A nanobody meets the bacterial protein ClbS/DfsB

A histidine sits on a loop between helices, the only one in the patch we are about to explore. Around it lie leucines, a tyrosine and a scattering of charged side chains. The target is a bacterial four-helix bundle protein of the ClbS/DfsB family, and our binder is a nanobody.

Here is the target: MTPKNKDELISEIKKHFTTLRKDLEIFPAQLANRKQLEGQIKDTKASVNNLISYLIGRGDLVLKWERNFETPEELQLPEIGFKWNELGNLAQKFYKDYDHLDFSTLKALLRENNISIIKMLENHTNKELYEKARYTKRTFGRLVQLNTSSPYKNIRSRIRKYLKNTDTKK

And here is the starting nanobody: QVQLQESGGGLVQAGGSLRLSCAASGTISNFFSTGWYRQAPGKEREFVATIFRGGIIGYADSVKGRFTISRDNAKNTVYLQMNSLKPEDTAVYYCAVKVSYFSGDFYWGQGTQVTVSS

Computed backbone of the complex, before any changes:
Amino acid sequence: MTPKNKDELISEIKKHFTTLRKDLEIFPAQLANRKQLEGQIKDTKASVNNLISYLIGRGDLVLKWERNFETPEELQLPEIGFKWNELGNLAQKFYKDYDHLDFSTLKALLRENNISIIKMLENHTNKELYEKARYTKRTFGRLVQLNTSSPYKNIRSRIRKYLKNTDTKK
Amino acid sequence: QVQLQESGGGLVQAGGSLRLSCAASGTISNFFSTGWYRQAPGKEREFVATIFRGGIIGYADSVKGRFTISRDNAKNTVYLQMNSLKPEDTAVYYCAVKVSYFSGDFYWGQGTQVTVSS
Repeated sequence: MTPKNKDELISEIKKHFTTLRKDLEIFPAQLANRKQLEGQIKDTKASVNNLISYLIGRGDLVLKWERNFETPEELQLPEIGFKWNELGNLAQKFYKDYDHLDFSTLKALLRENNISIIKMLENHTNKELYEKARYTKRTFGRLVQLNTSSPYKNIRSRIRKYLKNTDTKK
Repeated sequence: QVQLQESGGGLVQAGGSLRLSCAASGTISNFFSTGWYRQAPGKEREFVATIFRGGIIGYADSVKGRFTISRDNAKNTVYLQMNSLKPEDTAVYYCAVKVSYFSGDFYWGQGTQVTVSS
């Protein structure tokens, strides 16, 4: 469901984070660092730890953009040194920045990242989130959704597929 | 600009303990991360322990269960309690701060020597 307002956005983020968190809690920790999943770049491999790092990084972008909510012209999007067609390189930066942390720590950081995003959204009005474009041609609410609930859902689906394939050894 | 001052290093026998301190000039609870790294002679600097904003703590596998990172927000200080020290823990220990994830490089202290003898 594509959220159309603040309340739907917060609900969608919470829903998809809750389901992802439940799947991560039962995920075997010994598999978390094996680079056996499809990466963000075609024909590359990533681990579950890499995918968690990617989600943390996507949420951190949202929080950075929000810190410049009143001065959007001061931002280079998606990030300084990266263009929109270089999102795979940005994912690799996220993987590298967190590659020294274990599965338990990464899960805790993702949860804190999600809490921070929800708290940030609660401090904004629906008008600020959905009634005018910011940074791009999209509303800020839409940008938040594309960097939180959508990737939460996508990564959960990829983790479930991985476990199914690993159990069957196919 | 963040200023960092480490203290508490020294010489200790294997099996012993030391407590490192790092006093920071900024509001430590607002930093993205505050932690400890170490560098042995001829080796690259390596991660030891970090507290992230929100209180999330991470440890390197080589120190887990032996080292404890903590902070005192009122004193603007982060600590590293090092127990069951081994000769391979011998290194210069650096306090490191990252103010925000995207703001660039770490700020580093000048380091404190820890030497663990057999």

Every structure here is computed, and every change in binding is a prediction drawn from the modelled interface, with nothing measured. Numbering runs sequentially along each chain rather than by an antibody scheme.

That histidine is the target's His100. The binder's framework rests Phe47 against it and the neighbouring Leu101. Binder Asp61 lies near the like charge of target Asp102, which forms a salt bridge with binder Lys64. The three binding loops, CDR1, CDR2 and CDR3, reach onto the helices. Every swap is in the binder, and each variant is built on and compared with the current lead, initially the starting design.

We begin with Ile56 to Pro, Ser100 to Gly and Phe102 to Ile. In CDR2, Ile56 lies against the target's Ala108, Leu109 and Glu112. In CDR3, Ser100 grazes target Arg67, while Phe102 contacts target Asp60, Leu61, Lys64, Glu79 and Phe94. What follows for predicted binding is impairment. The binder shifts: Pro56 misses Leu109, Ile102 settles against target Asp60 and Tyr98, and binder Tyr101 loses its hydrogen bond to target Asp97. The smaller side chains may fill the site less well.

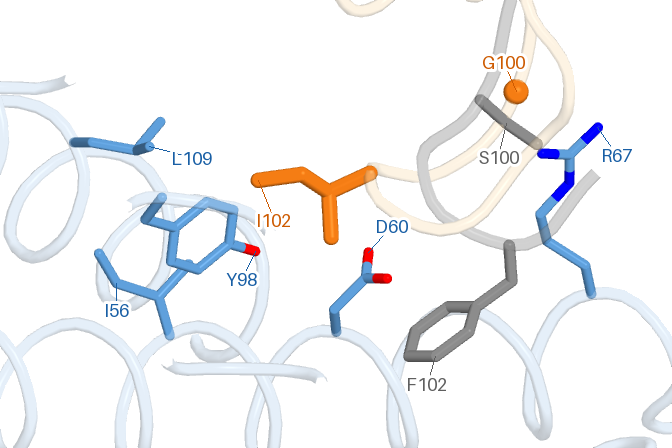
Phe102 to Ile and Ser100 to Gly near target Asp60, Arg67 and Tyr98, with the old binder laid onto the new pose; old side chains are gray, new ones orange and target residues blue. Here and below, any dashes link polar atoms that lie close in one sampled model; the text counts only contacts that most of the models share.

Now take Ile56 to Lys and Tyr101 to Arg. Ile56 has its three contacts, and Tyr101, in CDR3, lies against the target's Phe94, Asp97 and Tyr98, hydrogen bonding to the aspartate. Together they give a predicted affinity that is badly compromised. No reliable binding arrangement emerges. Acidic partners are available for both new charges, but perhaps cannot repay the lost nonpolar contact.

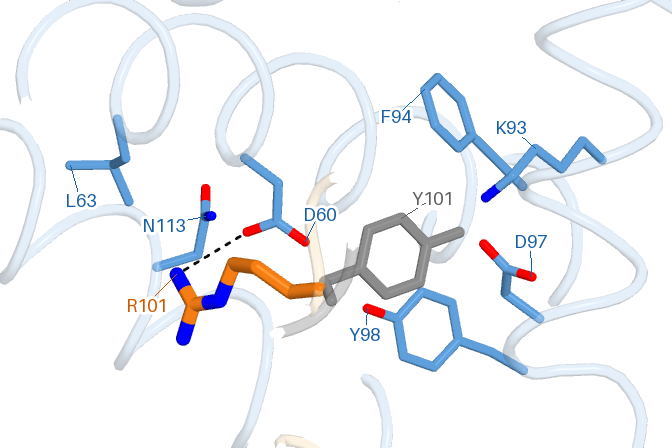
Tyr101 to Arg near target Phe94, Asp97 and Tyr98.

From the same two positions, with the same contacts, come Ile56 to Trp and Tyr101 to Trp. In silico, this looks like a major downgrade. The binder has no convincing placement, and one or both tryptophans may be too bulky.

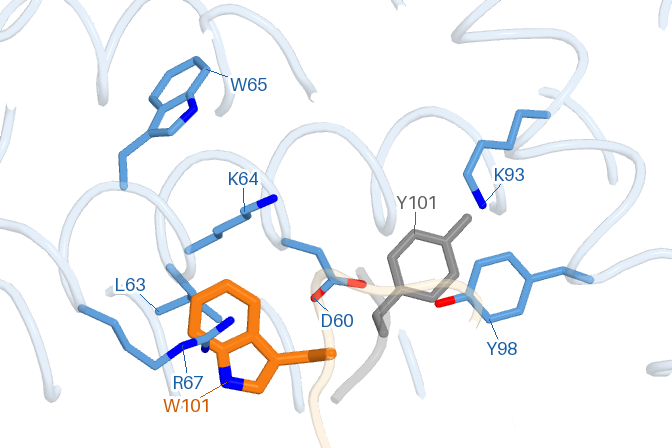
Tyr101 to Trp near target Asp60, Leu63 and Tyr98, laid onto the earlier pose.

Next, Tyr101 to Trp comes with Phe32 to Ile and Gly54 to Gln. Phe32, in CDR1, leans on the target's Tyr98, and Gly54, in CDR2, just reaches target Glu112. The modelled grip is greatly loosened. With no trustworthy structure, we cannot separate the added bulk from the loss of a ring at position 32.

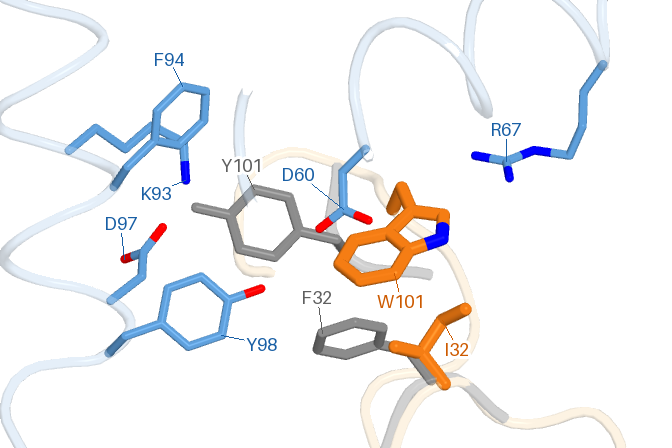
Tyr101 to Trp and Phe32 to Ile near target Phe94, Asp97 and Tyr98, laid onto the earlier pose.

Another variant combines Phe32 to Tyr, Phe52 to Trp and Tyr101 to Trp. Phe52, in CDR2, covers the target's Leu101 and Leu109, while the other two both touch target Tyr98. The predicted result is severe impairment, with the binder's position uncertain. Tryptophan at 101 recurs in three failures, which makes it a suspect, although it never appears alone.

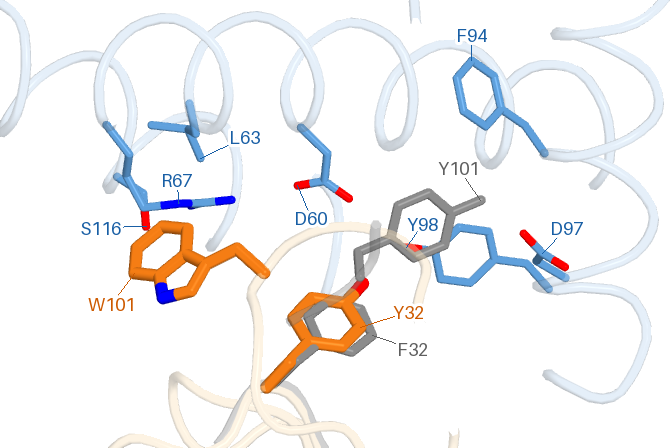
Tyr101 to Trp and Phe32 to Tyr near target Asp60, Asp97 and Tyr98, laid onto the earlier pose.

Consider Ser33 to Glu in CDR1 and Phe106 to Tyr in CDR3. Neither old residue makes a consistent contact with the target. The pair gives a predicted affinity that is greatly improved. Glu33 hydrogen bonds to the target's His100, and binder Tyr101 gains contact with target Asp60. Tyr106 stays unengaged, so the likelier cause is glutamate, whose reach and carboxylate suit a histidine partner. Both swaps pass into the current lead.

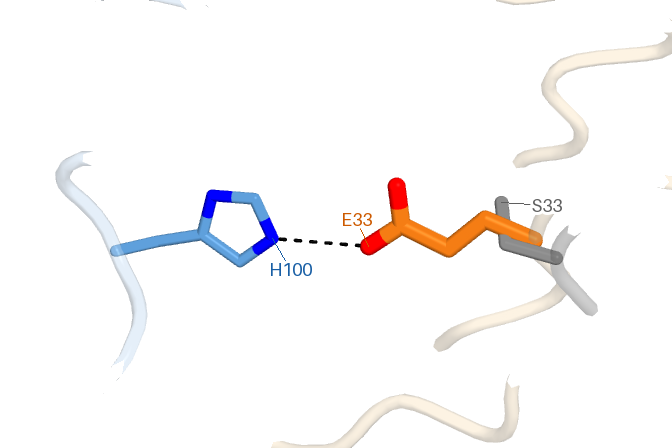
Ser33 to Glu beside target His100.

In CDR2 we try Thr50 to Ile and Phe52 to Tyr. Thr50 brushes the target's His100 and Leu101, and Phe52 spans the two target leucines. Computationally, this is a steep downgrade. Ile50 adds no real contact, and Tyr52 keeps only Leu109. Binder Glu33 loses its bond to His100, and binder Phe32 leaves target Tyr98. A hydroxyl may sit poorly among leucines, or Ile50 may disturb its neighbours.

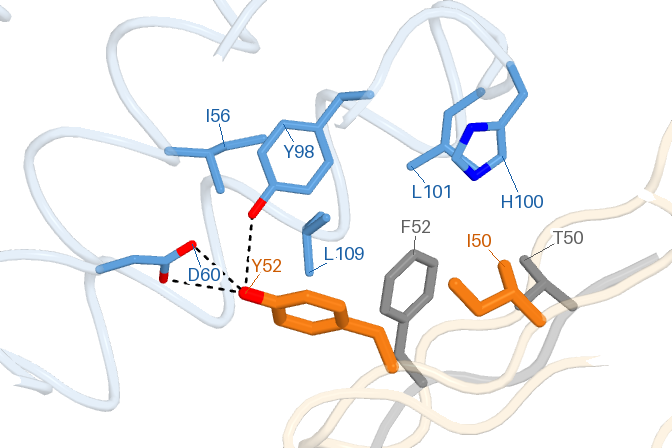
Phe52 to Tyr and Thr50 to Ile near target His100, Leu101 and Leu109.

Then come Glu33 to Lys, Tyr101 to Phe and Tyr106 to Leu. Glu33 holds the target's His100, Tyr101 rests on target Asp60, and Tyr106 has no regular partner. The predicted grip is much loosened, and no dependable complex forms. Lysine cannot accept the hydrogen bond that glutamate can, a plausible cause among three changes.

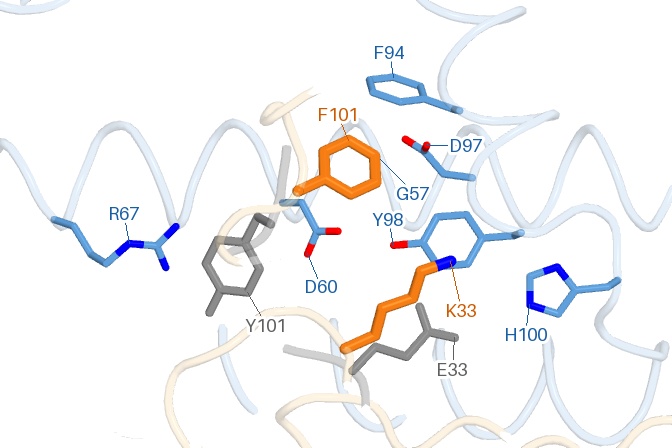
Tyr101 to Phe and Glu33 to Lys near target Asp60, Tyr98 and His100.

The next variant carries Phe32 to Tyr, Ile56 to Val and, in CDR3, Gly104 to Ser. Phe32 touches the target's Tyr98, Ile56 touches target Ala108, Leu109 and Glu112, and Gly104 has no lasting contact. What follows for predicted binding is enhancement. Tyr32 keeps the ring contact and adds hydrogen bonds to target Asp60 and Tyr98. Val56 retains all three neighbours, and Ser104 finds no steady partner. The tyrosine hydroxyl probably helps, so its earlier failure may reflect the accompanying tryptophans. All three swaps are kept.

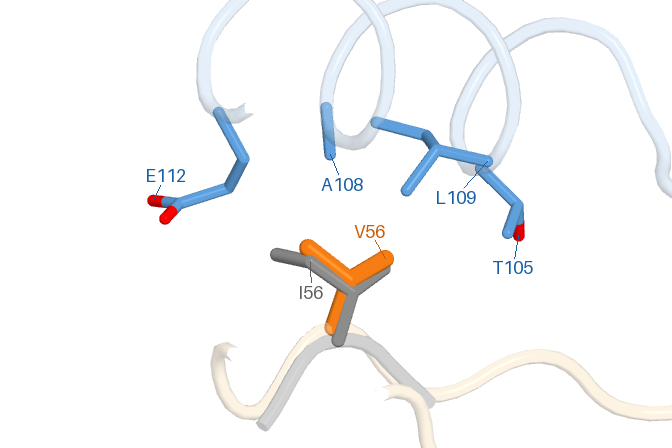
Ile56 to Val against target Ala108, Leu109 and Glu112.

Back in CDR2, we make Arg53 to Val and Val56 to Phe. Arg53 sits near the like charge of the target's Arg67, and Val56 lies on the helix bearing target Ala108. These give a computed affinity that is heavily compromised. The like-charge pairing disappears and Phe56 keeps valine's partners, but binder Phe52 loses target Leu101, and binder Tyr32 loses its bond to target Asp60. The larger ring may nudge the binder out of register.

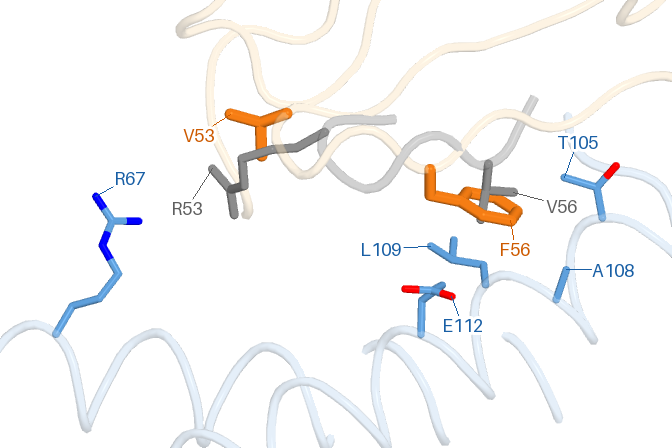
Val56 to Phe and Arg53 to Val near target Arg67, Ala108, Leu109 and Glu112.

Now take Gly54 to Ser and Tyr101 to Gln. Gly54 skims the target's Glu112, and Tyr101 by now lies against target Asp60, Leu63 and Arg67. In silico, this looks like an upgrade. Ser54 rests on Glu112, and Gln101 hydrogen bonds to Asp60, though binder Tyr32 gives up its own bond there. Binder Phe102 takes over Leu63 and Arg67, while binder Ser104 bonds to target Asp97. A slimmer residue at 101 may let CDR3 seat better. The current lead takes both swaps.

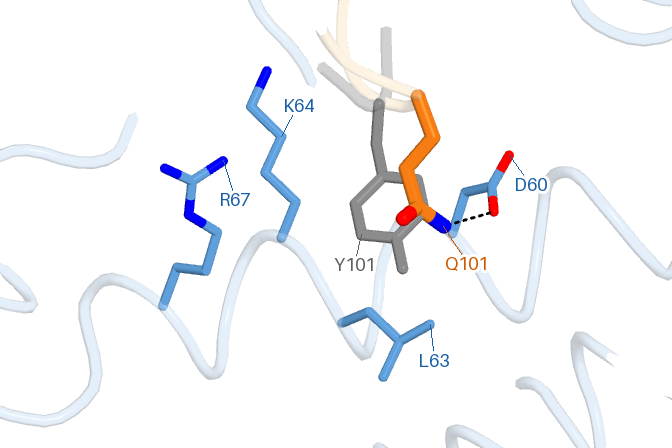
Tyr101 to Gln near target Asp60, Leu63, Lys64 and Arg67.

Within CDR3, we try Gln101 to Pro and Ser104 to Thr. Gln101 bonds to the target's Asp60, and Ser104 to target Lys93 and Asp97. The modelled grip stays about as it was. Those bonds go, though Pro101 still touches Asp60, and binder Phe102 loses target Leu63 and Arg67. Perhaps in compensation, binder Tyr32 regains Asp60, and binder Val56 recovers target Leu109 and Glu112. The bonds from 101 and 104 thus seem replaceable. The current lead is unchanged.

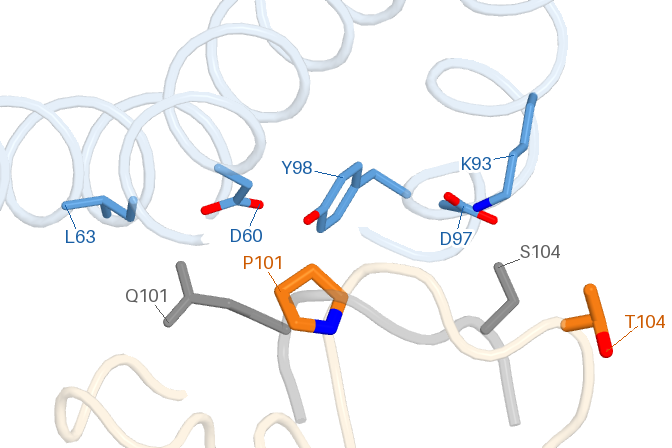
Gln101 to Pro and Ser104 to Thr near target Asp60, Lys93 and Asp97.

Along CDR2 come Val56 to Ser, Ile57 to Thr and Gly58 to Gln. Val56 touches the target's Ala108, Ile57 bonds through its backbone to target Thr105, and Gly58 grazes that threonine. Predicted binding suffers severe impairment, with no credible placement. This stretch may need nonpolar character, or glycine's small size, to lie against the helix.

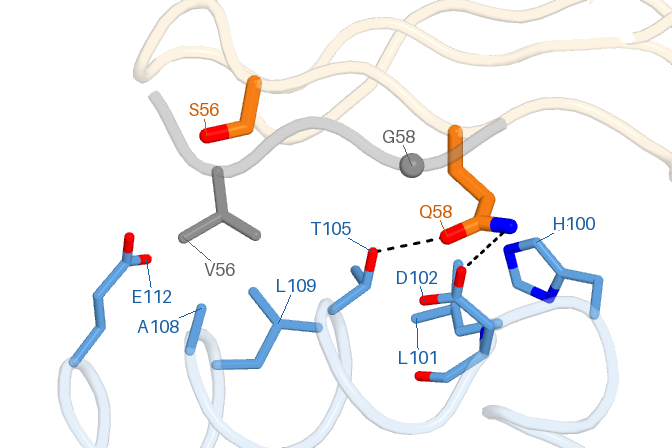
Gly58 to Gln and Val56 to Ser near target Thr105, Ala108 and Leu109.

Next are Tyr32 to Ile, Val56 to Leu and Gly58 to Val. Tyr32 both rests on and bonds to the target's Tyr98, while the other two sit by target Ala108 and Thr105. The predicted affinity is compromised. The binder moves, and all three newcomers make only glancing contact. Binder Glu33 loses its bond to target His100, and binder Phe52 slips off target Leu101. Extra bulk in CDR2 could be responsible, as could the missing tyrosine.

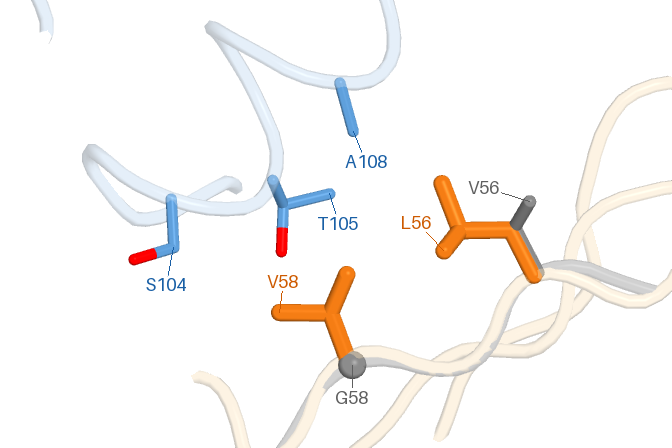
Val56 to Leu and Gly58 to Val near target Ser104, Thr105 and Ala108, with the old binder laid onto the new pose.

Consider Thr50 to Arg, Phe52 to Ser and Tyr106 to Trp. Thr50 and Tyr106 lightly touch the target's Leu101 and His100 respectively, and Phe52 covers target Leu101 and Leu109. The computation points to a sharp downgrade, with no believable complex. Removing the ring and putting a charge nearby probably leaves the leucines without a suitable partner.

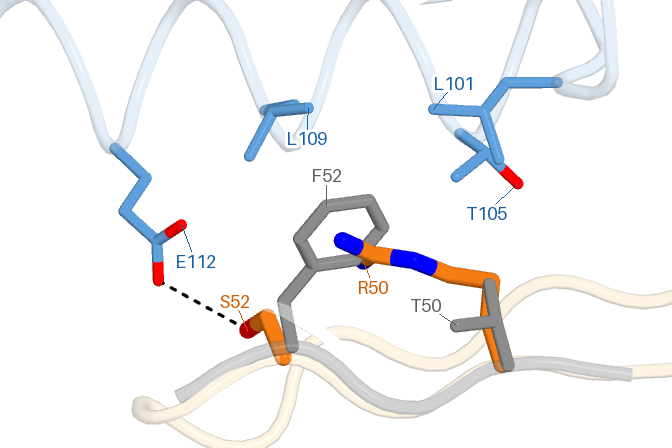
Phe52 to Ser and Thr50 to Arg near target Leu101, Thr105 and Leu109.

Then we make Tyr32 to Val and Phe102 to Asn. Tyr32 holds the target's Tyr98, and Phe102 spreads across target Asp60, Leu63, Lys64 and Arg67. The predicted grip is loosened. Val32 has no stable contact, Asn102 offers only a hydrogen bond to target Lys64, and binder Gln101 loses its bond to Asp60. Binder Lys98 gains a salt bridge to target Asp97, apparently too little to replace two aromatic rings.

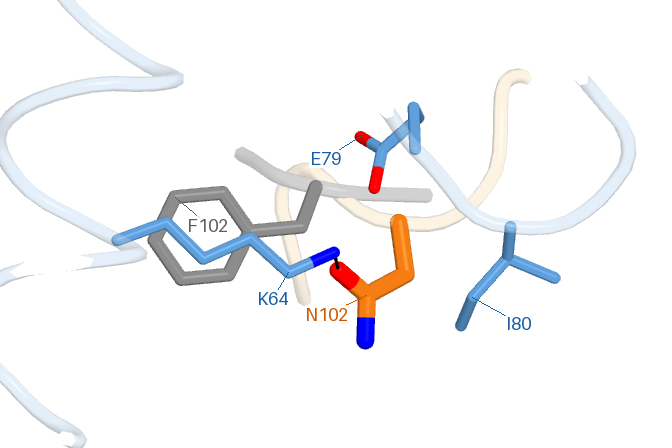
Phe102 to Asn near target Lys64, Glu79 and Ile80, with the old binder laid onto the new pose.

Now take Phe52 to Leu and Ser100 to Arg. Phe52 sits on the two target leucines, and Ser100 just reaches the target's Arg67. What follows for predicted binding is severe impairment, and the binder's placement becomes unreliable. Leucine may not bridge the patch as a ring does, and the new arginine may be repelled by Arg67.

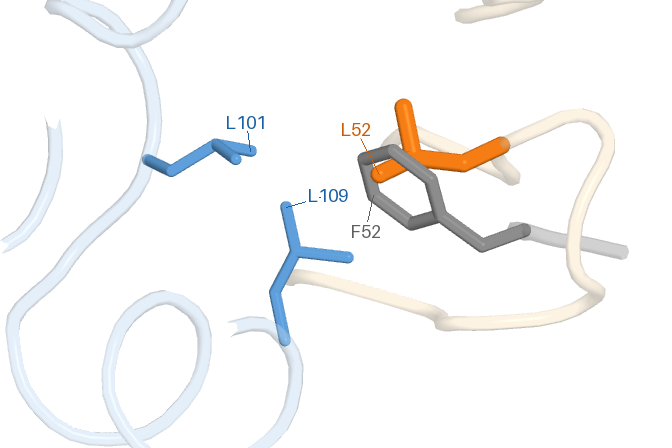
Phe52 to Leu near target Leu101 and Leu109.

The best design overall therefore carries Phe32 to Tyr, Ser33 to Glu, Gly54 to Ser, Ile56 to Val, Tyr101 to Gln, Gly104 to Ser and Phe106 to Tyr. It is predicted to bind far better than the start, with a confidently modelled interface.

Its sequence is: QVQLQESGGGLVQAGGSLRLSCAASGTISNFYETGWYRQAPGKEREFVATIFRSGVIGYADSVKGRFTISRDNAKNTVYLQMNSLKPEDTAVYYCAVKVSQFSSDYYWGQGTQVTVSS

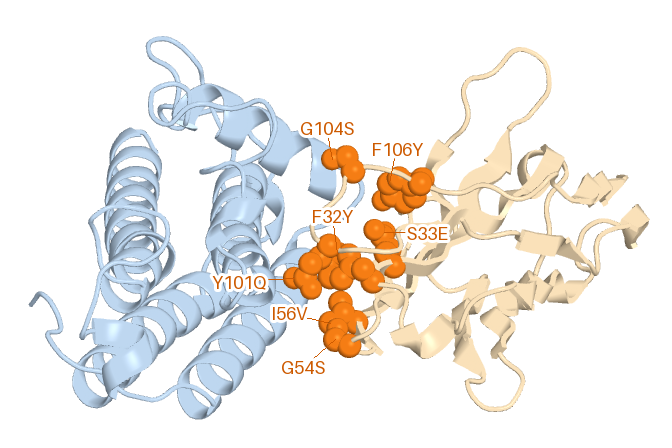
The whole final complex, with the target pale blue, the binder pale orange and side chains that differ from the start as orange spheres.

So what does this target want? Since the swaps always travel in groups, each preference is an inference. The predictions favor glutamate at binder position 33 to bond with target His100, tyrosine at 32 against target Tyr98, and phenylalanine at 52 across target Leu101 and Leu109. They favor another phenylalanine at 102, along the helix bearing target Leu63 and Arg67. Around these, they favor valine or isoleucine at 56 by target Ala108, small residues at 54 and 58, and a modest side chain such as glutamine at 101 by target Asp60. Serine at 104 supplies hydrogen bonds that appear optional, while the framework's Phe47 and Lys64 keep their contacts but go untested. The predictions argue against tryptophan at 101, bulk or charge at 56, lysine at 33, aliphatic replacements at 32, and giving up either phenylalanine at 52 or 102.